# A nanobody against arsenate reductase

The starting design is a 119-residue nanobody (VHH) that has no well-defined position on its target, arsenate reductase from a Flavobacteriales bacterium. All structures here are models, and every statement about binding is a prediction drawn from them rather than a measurement.

Target sequence: MKIYHNPRCSKSRNTLSALQQKSNNIEVIFYLKTSFKKNEILDILKKLNKNPFELIRKQEKIWKEKYQKRNITDQNEIIRILIKHPILIERPILIGEKFGVIGRDIESIEQFFHQEGI

Starting binder: QVQLVESGGGLVQPGGSLRLSCAASGSAVSLYGVGWYRQAPGEQRESVASMLSNGITSYADSVKGRFTISRDNAKNTVALQMNSLKPEDTAVYYCHADGLDDDDDDQYWGQGTQVTVSS

The predicted pose of the binder on its target:
């Protein structure tokens, strides 16, 4: 199992703690330092069952200043933007073998535990 | 590295249908994010349909339910089925391939094909 973690985010820290109480087999990914490869973000989107627009943190300064007014509709362009600016990606992301969630609320975290059998 | 050639444009009456095809060469289209853009005279080029390399599709609101993007990896082609065409769909349509990296230079465009919807 993987968690895409931002240590400066309280929800990311709380979710990591909850996941660590349930499993010893957790890869913690500091995605702001390691960056994403295209295949990695495509796998994440598939497991989340989400399009790239649903990952965007629109409150981020870089989004408001560079991208918001462009009215981007091409999801391929959004993929490139998220790779270039990982801070735009909603966090934390929990990834199992066939399923994933954005672990920002208790219901999503509990769904992930159920799907992963933990 | 990929070359793209569009075909299938033409003149059609409102409510009609057209199927655009984009033949790719030099590289497998499955390695790219693909899409269709259009540009009407005096307007900026806009995305109308896109497909990630993993097959997930997305559409502009103005064409949802009317247009369908598809990909044939065996033939190395991308298609756009356009149904219930409106005069507002009149534009040059461009096939697009995107390497999905942080370098804008890994994007490729066809020459475009004209679609005209007029009575």
């Amino acid at each position: 199992m993987k968690i895409y973690h931002n240590p400066r985010c309280s929800k990311s820290r709380n979710t990591l703690s909850a996941l660590q109480q349930k499993s010893n087999n957790i890869e913690v990914i500091f995605y702001l330092k390691t960056s994403f490869k295209k295949n990695e973000i495509l796998d994440i989107l598939k497991k989340l069952n989400k399009n790239p627009f649903e990952l965007i943190r629109k409150q981020e300064k870089i989004w408001k200043e560079k991208y918001q007014k462009r009215n981007i509709t091409d999801q391929n362009e959004i993929i490139r933007i998220l790779i270039k600016h990982p801070i735009l990606i909603e966090r934390p992301i929990l990834i199992g073998e066939k399923f994933g969630v954005i672990g920002r609320d208790i219901e999503s975290i509990e769904q992930f535990f159920h799907q992963e059998g933990i | 590295q990929v070359q793209l050639v569009e075909s299938g444009g033409g003149l059609v009456q409102p409510g009609g249908s057209l199927r655009l095809s984009c033949a790719a060469s030099g590289s497998a289209v499955s390695l790219y994010g693909v899409g269709w853009y259009r540009q009407a005279p005096g307007e900026q080029r806009e995305s109308v349909a896109s497909m990630l390399s993993n097959g997930i599709t997305s559409y502009a609101d103005s064409v949802k339910g009317r247009f369908t993007i598809s990909r044939d990896n065996a033939k190395n082609t991308v298609a756009l089925q356009m149904n219930s065409l409106k005069p507002e769909d009149t534009a040059v349509y461009y096939c697009h391939a995107d390497g999905l990296d942080d370098d804008d230079d890994d994007q490729y465009w066809g020459q475009g094909t004209q679609v005209t919807v007029s009575s």

Numbering runs sequentially along each chain, not by an antibody scheme. Each step modifies the current lead, the best design up to that point, and all replacements are in the binder.

## CDR2 and CDR3

The first step combines M51F in CDR2 with H96D and L100F in CDR3, none of which has a defined contact beforehand. In the models, this mutant looks like a step backward. It still has no reliable placement, so contacts cannot explain the decline, and the starting design remains the lead.

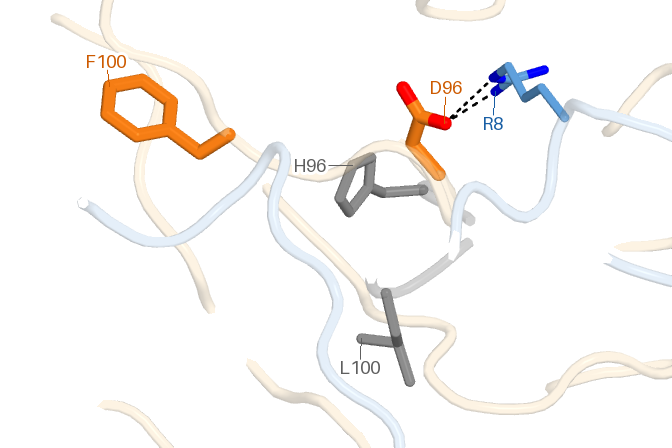
L100F and H96D near target R8, with the old binder laid onto the new pose; old side chains are gray, new ones orange and target residues blue. These views use one predicted model apiece and draw its polar contacts as dashes; the text follows the consensus of the predictions, so the two can differ.

The next step pairs S58N in CDR2 with L100A in CDR3, again without known contacts. Introduced into this binder, the pair is a large predicted improvement and becomes the current lead. A defined pose emerges: binder N58 hydrogen-bonds to the backbone of target T73 and rests against Q75, while binder A100 grazes target K38. The longer amide may reach a backbone that serine cannot, although neither replacement is tested alone.

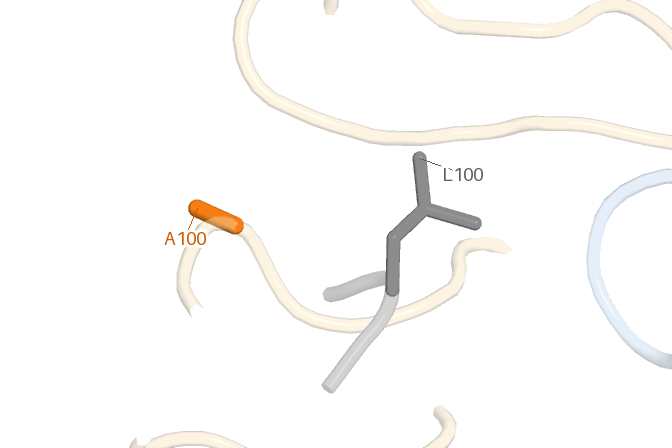
L100A, with the old binder laid onto the new pose and no target residue close enough to draw.

## The CDR2 face

I56L changes a residue whose backbone hydrogen-bonds to target Q75. The sequence containing it is predicted to bind more tightly and is carried forward. Leucine keeps that bond and adds packing against target N51 and Q75, probably because it branches farther from the backbone than isoleucine and fits this surface better.

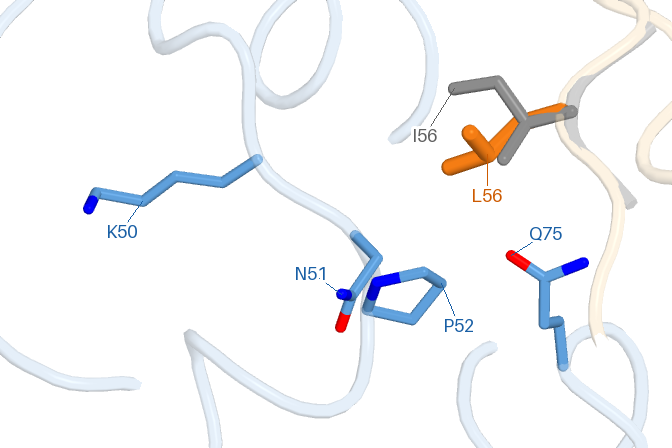
I56L with target K50, N51, P52 and Q75.

L52E replaces a leucine nestled among target L42, P52, Q75, N76 and I79. It is expected to weaken the complex greatly and is not kept. The binder loses its defined pose, plausibly because a carboxylate is costly to bury in a largely hydrophobic patch that leucine fits well.

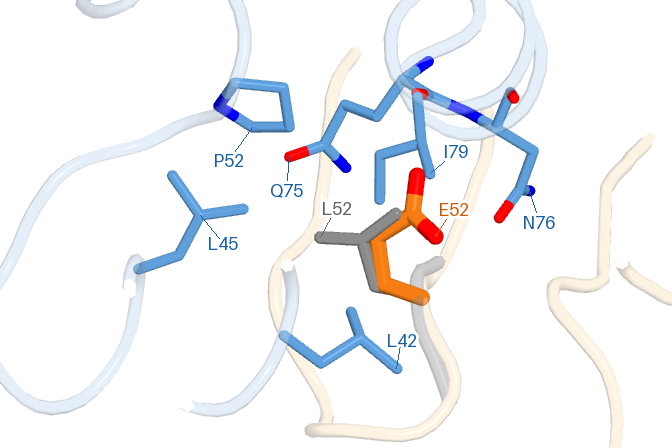
L52E laid onto the earlier pose, with target L42, L45, P52, Q75, N76 and I79.

L52F, S53L and L56R follow together. Binder L52 occupies that patch, S53 brushes target L42, and L56 lies against target N51 and Q75. The modelled mutant looks like a large step backward and is dropped. No reliable pose remains. Crowding by the larger side chains is a possible cause, but their effects cannot be separated.

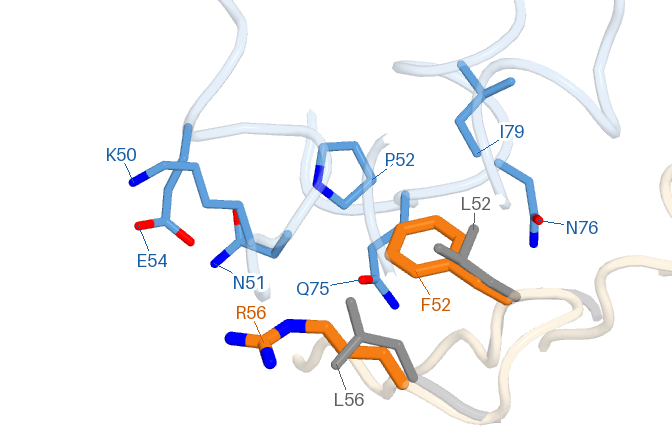
L52F and L56R laid onto the earlier pose, with target residues including N51, P52, Q75 and I79.

S50K, L52W and D98N alter the patch leucine and polar contacts on either side. Binder S50 touches target D74 and hydrogen-bonds to both the backbone and side chain of Q75, while binder D98 forms salt bridges with target K38 and R80. Together, the replacements are a major predicted setback and are discarded. The placement becomes uncertain, perhaps because lysine and tryptophan need more room and asparagine lacks the charge for salt bridges.

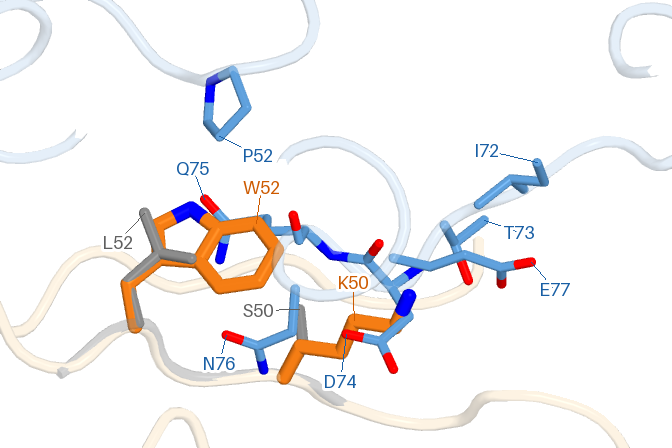
L52W and S50K laid onto the earlier pose, with target residues including P52, D74, Q75 and N76.

G33Y in CDR1 accompanies S50T and L52F. Binder G33 lightly contacts target N76, S50 bonds to target Q75, and L52 sits in its patch. The sequence containing them is predicted to bind far more loosely, so the lead stands. It has no dependable pose. Each replacement adds bulk near target Q75 or N76, suggesting a tight fit there without identifying a single cause.

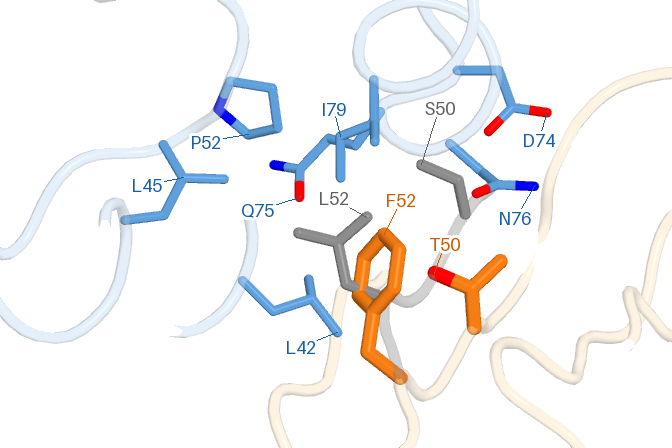
L52F and S50T with target residues including L42, P52, Q75 and I79.

## Around target D74 and Q75

H96L replaces a CDR3 histidine in marginal contact with target D74 and R80. It is expected to leave the complex about as stable as before and is not adopted. Leucine just reaches D74. Elsewhere, the backbones of binder L31 and D106 gain hydrogen bonds to target K38 and R80, respectively, and binder A100 meets R80. These additions bring no clear benefit, and the histidine appears to contribute little.

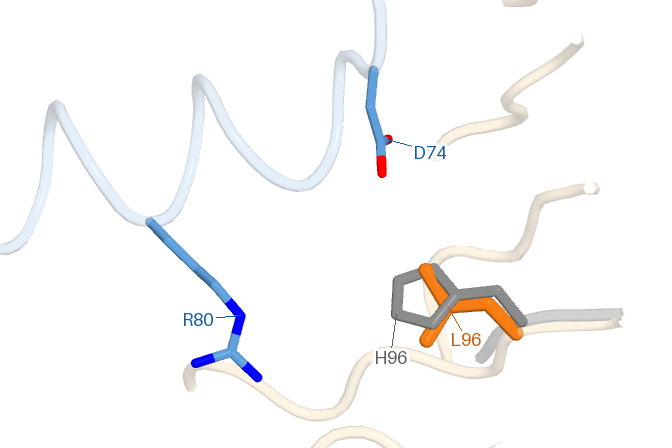
H96L with target D74 and R80.

S50I and L56I change the serine bonded to target Q75 and the leucine lying against target N51 and Q75. In the models, this mutant looks far worse and is set aside. The pose is no longer defined. Isoleucine at binder position 50 has no hydroxyl to bond with, and position 56 reverts to a less favored residue, so both may contribute.

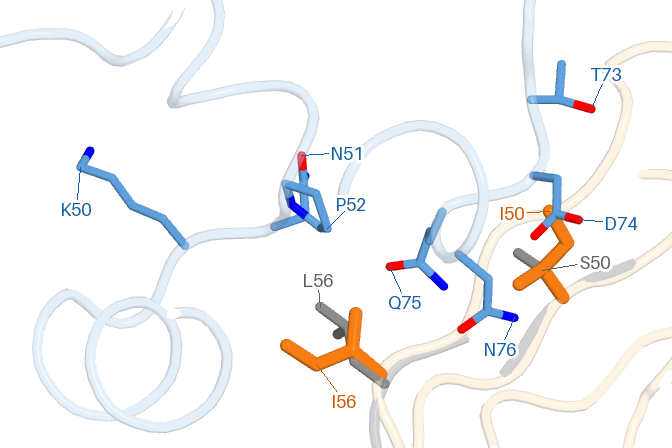
L56I and S50I laid onto the earlier pose, with target residues including N51, D74 and Q75.

## Around target L42 and R80

S53V and N54R in CDR2 are combined with D102N in CDR3. Binder S53 and N54 only skim target L42, and D102 has no persistent contact. Introduced together, they are a predicted improvement and give the new lead. Binder V53 packs against target L42, while R54 grazes L42 and K46. Binder N102 lies against target R80 and I83, hydrogen-bonding to R80 through its own backbone and also to the backbone of R80. The binder's D101 backbone gains a bond to R80 too. Better hydrophobic cover and a better seated CDR3 are both plausible explanations.

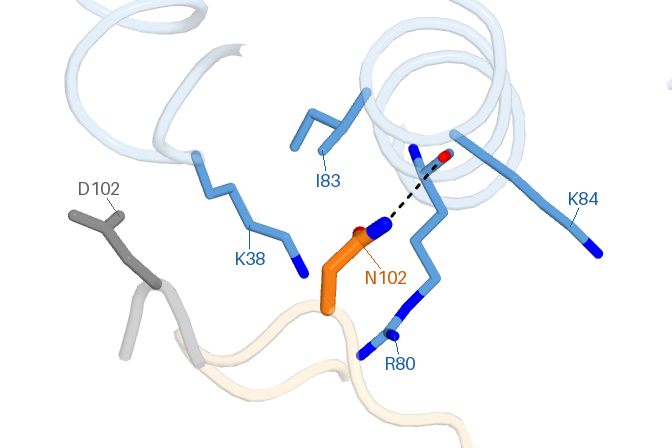
D102N with target K38, R80, I83 and K84, the old binder laid onto the new pose.

D98T replaces the aspartate that pairs with target K38 and R80 and rests against N76 and R80. It is expected to weaken the complex sharply and is rejected. Threonine still hydrogen-bonds to K38 and R80 and touches N76, but it cannot form salt bridges. The backbones of binder D101, N102 and D103 also lose their bonds to R80, suggesting that the charge pairing holds the neighboring loop in place.

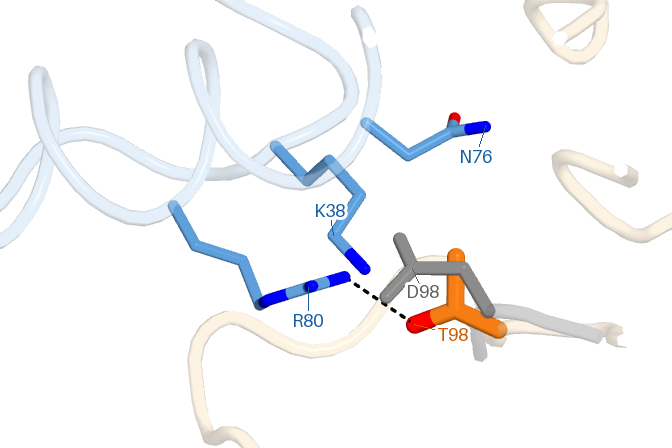
D98T with target K38, N76 and R80.

R54S shortens a side chain that makes only glancing contact with target L42 and K46. The sequence containing it is predicted to bind more tightly and becomes the current lead. Serine has no lasting target contact, so new interactions do not explain the gain. Removing a positive charge near target K46 may relieve repulsion.

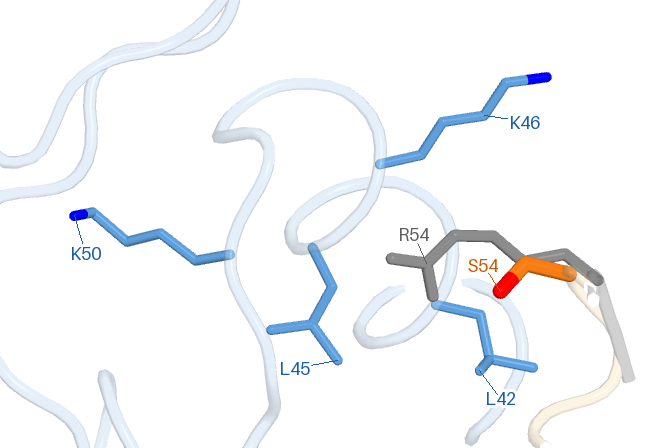
R54S with target L42, L45, K46 and K50.

L56I, D101Y and N102D come next. Binder L56 touches target N51 and bonds to Q75, D101 bonds through its backbone to target R80, and N102 engages target R80 and I83. The modelled mutant looks like a large step backward and is not retained. Binder I56 keeps the Q75 bond but loses N51. Binder Y101 now meets target N39, and D102 touches target K37 and bonds to the K38 backbone. Binder Q107 also leaves R80, although S47 gains a backbone bond to target T73. The shift of CDR3 away from R80 probably costs more than the new contacts return.

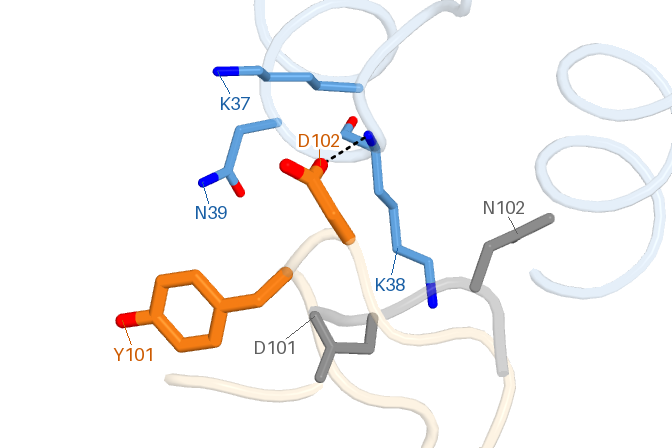
N102D and D101Y with target K37, K38 and N39, the old binder laid onto the new pose.

D98Y returns to the aspartate bridging target K38 and R80. Introduced into this binder, it is a severe predicted setback, and D98 stays. Tyrosine hydrogen-bonds to target D74 and E77 and packs against D74, N76 and R80, but the salt bridges are gone. Binder D101 and D106 lose backbone bonds to R80, and binder S47 loses contact with D74. As with threonine, neutral contacts appear unable to replace the charge.

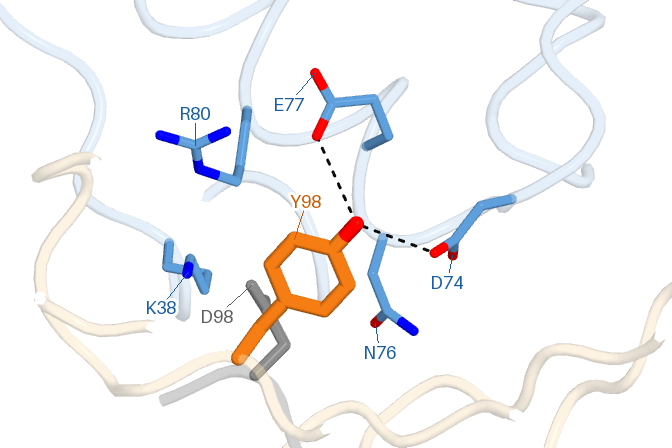
D98Y with target K38, D74, N76, E77 and R80.

## Contacts along the three loops

V34L alters a CDR1 residue whose backbone hydrogen-bonds to target N76. The sequence containing it is predicted to bind about as tightly, and the lead keeps valine. The bond persists with leucine, consistent with a contact that depends little on the side chain.

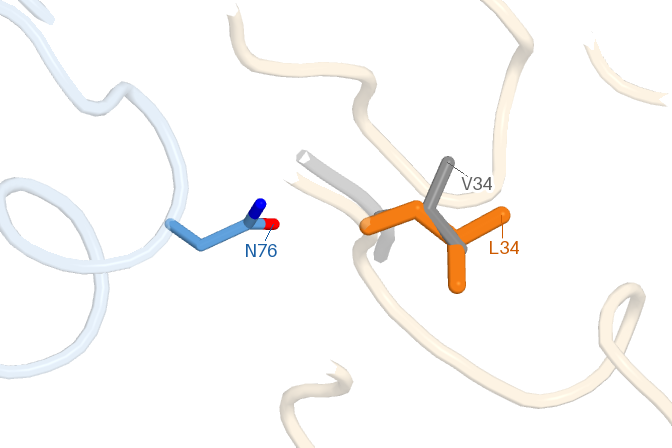
V34L with target N76.

D101E lengthens a CDR3 residue that bonds to target R80 through its backbone. It is expected to leave the complex essentially unchanged and is not carried forward. The backbone now bonds to target K38 as well. Glutamate preserves the charge, and its extra length apparently offers no advantage.

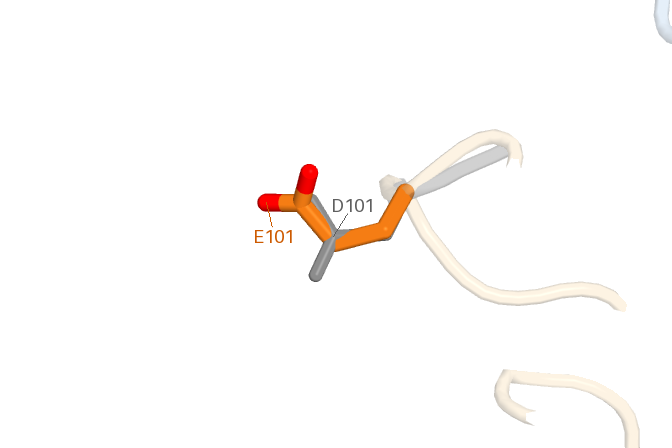
D101E, with no target residue close enough to draw.

G33N, S50A and N58V replace the glycine beside target N76, the serine bonded to target Q75 and the asparagine bonded to target T73. In the models, this mutant looks much worse and is dropped. It has no reliable placement. Alanine and valine cannot make side-chain hydrogen bonds, a likely cost, though added bulk at binder position 33 may also matter.

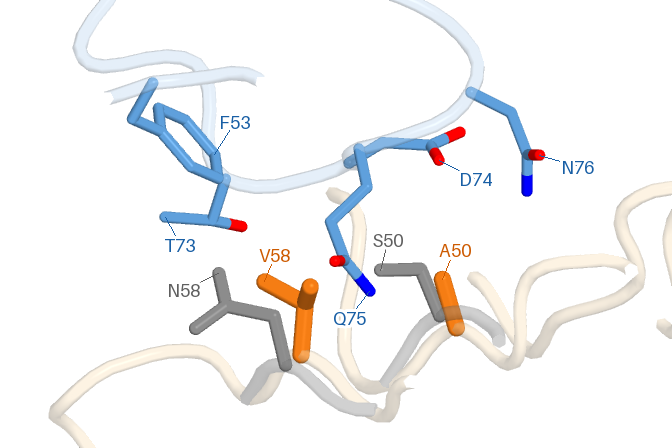
S50A and N58V laid onto the earlier pose, with target F53, T73, D74, Q75 and N76.

N58S and D101Y change the residues bonded to the target's T73 backbone and to its R80, respectively. Together, they are a large predicted setback, leaving the lead unchanged. Binder S58 still touches target Q75 but loses the T73 bond, and Y101 has no stable contact. Binder N102 loses its bonds to R80 and L52 loses contact with target N76, while the binder's S47 backbone gains a bond to T73. Both ends of the interface appear to loosen, and neither replacement can be singled out.

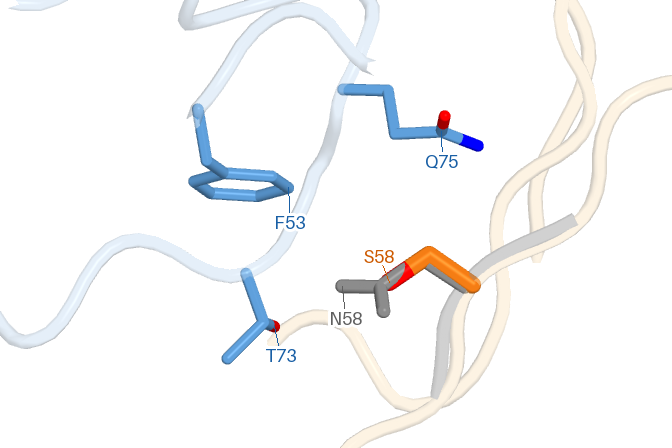
N58S with target F53, T73 and Q75.

## The resulting complex

The best design carries S53V, N54S, I56L, S58N, L100A and D102N. It has a well-defined modelled interface and is predicted to bind far better than the start.

Final binder: QVQLVESGGGLVQPGGSLRLSCAASGSAVSLYGVGWYRQAPGEQRESVASMLVSGLTNYADSVKGRFTISRDNAKNTVALQMNSLKPEDTAVYYCHADGADNDDDDQYWGQGTQVTVSS

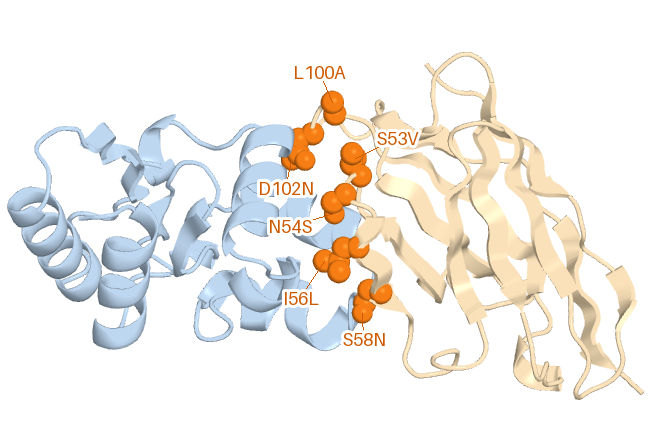
The whole final complex, with the target pale blue, the binder pale orange and side chains that differ from the start as orange spheres.

## What the target asks of a binder

The predictions favor leucine at binder position 52, in the patch around target L42, P52 and I79, and aspartate at 98, between target K38 and R80. These have the most direct support, since single replacements at either are expected to be very costly. Leucine is also favored over isoleucine at binder position 56, beside target N51 and Q75.

Along target T73 to N76, the models favor compact hydrogen-bonding side chains, serine at binder position 50 and asparagine at 58, supported by framework Y37 against target D74. Binder V53 covers target L42, and N102 accompanies a CDR3 conformation that wraps its backbone around target R80. The evidence for these positions comes from combined replacements or modelled contacts alone. Binder positions 34, 96 and 101 tolerate the single replacements tried.

The predictions argue against a negative charge at binder position 52, a neutral residue at 98 and arginine at 54, where a small, uncharged serine does better. With less certainty, they also disfavor aromatic bulk at 52 or 101, larger residues at 33, and any departure from serine at 50.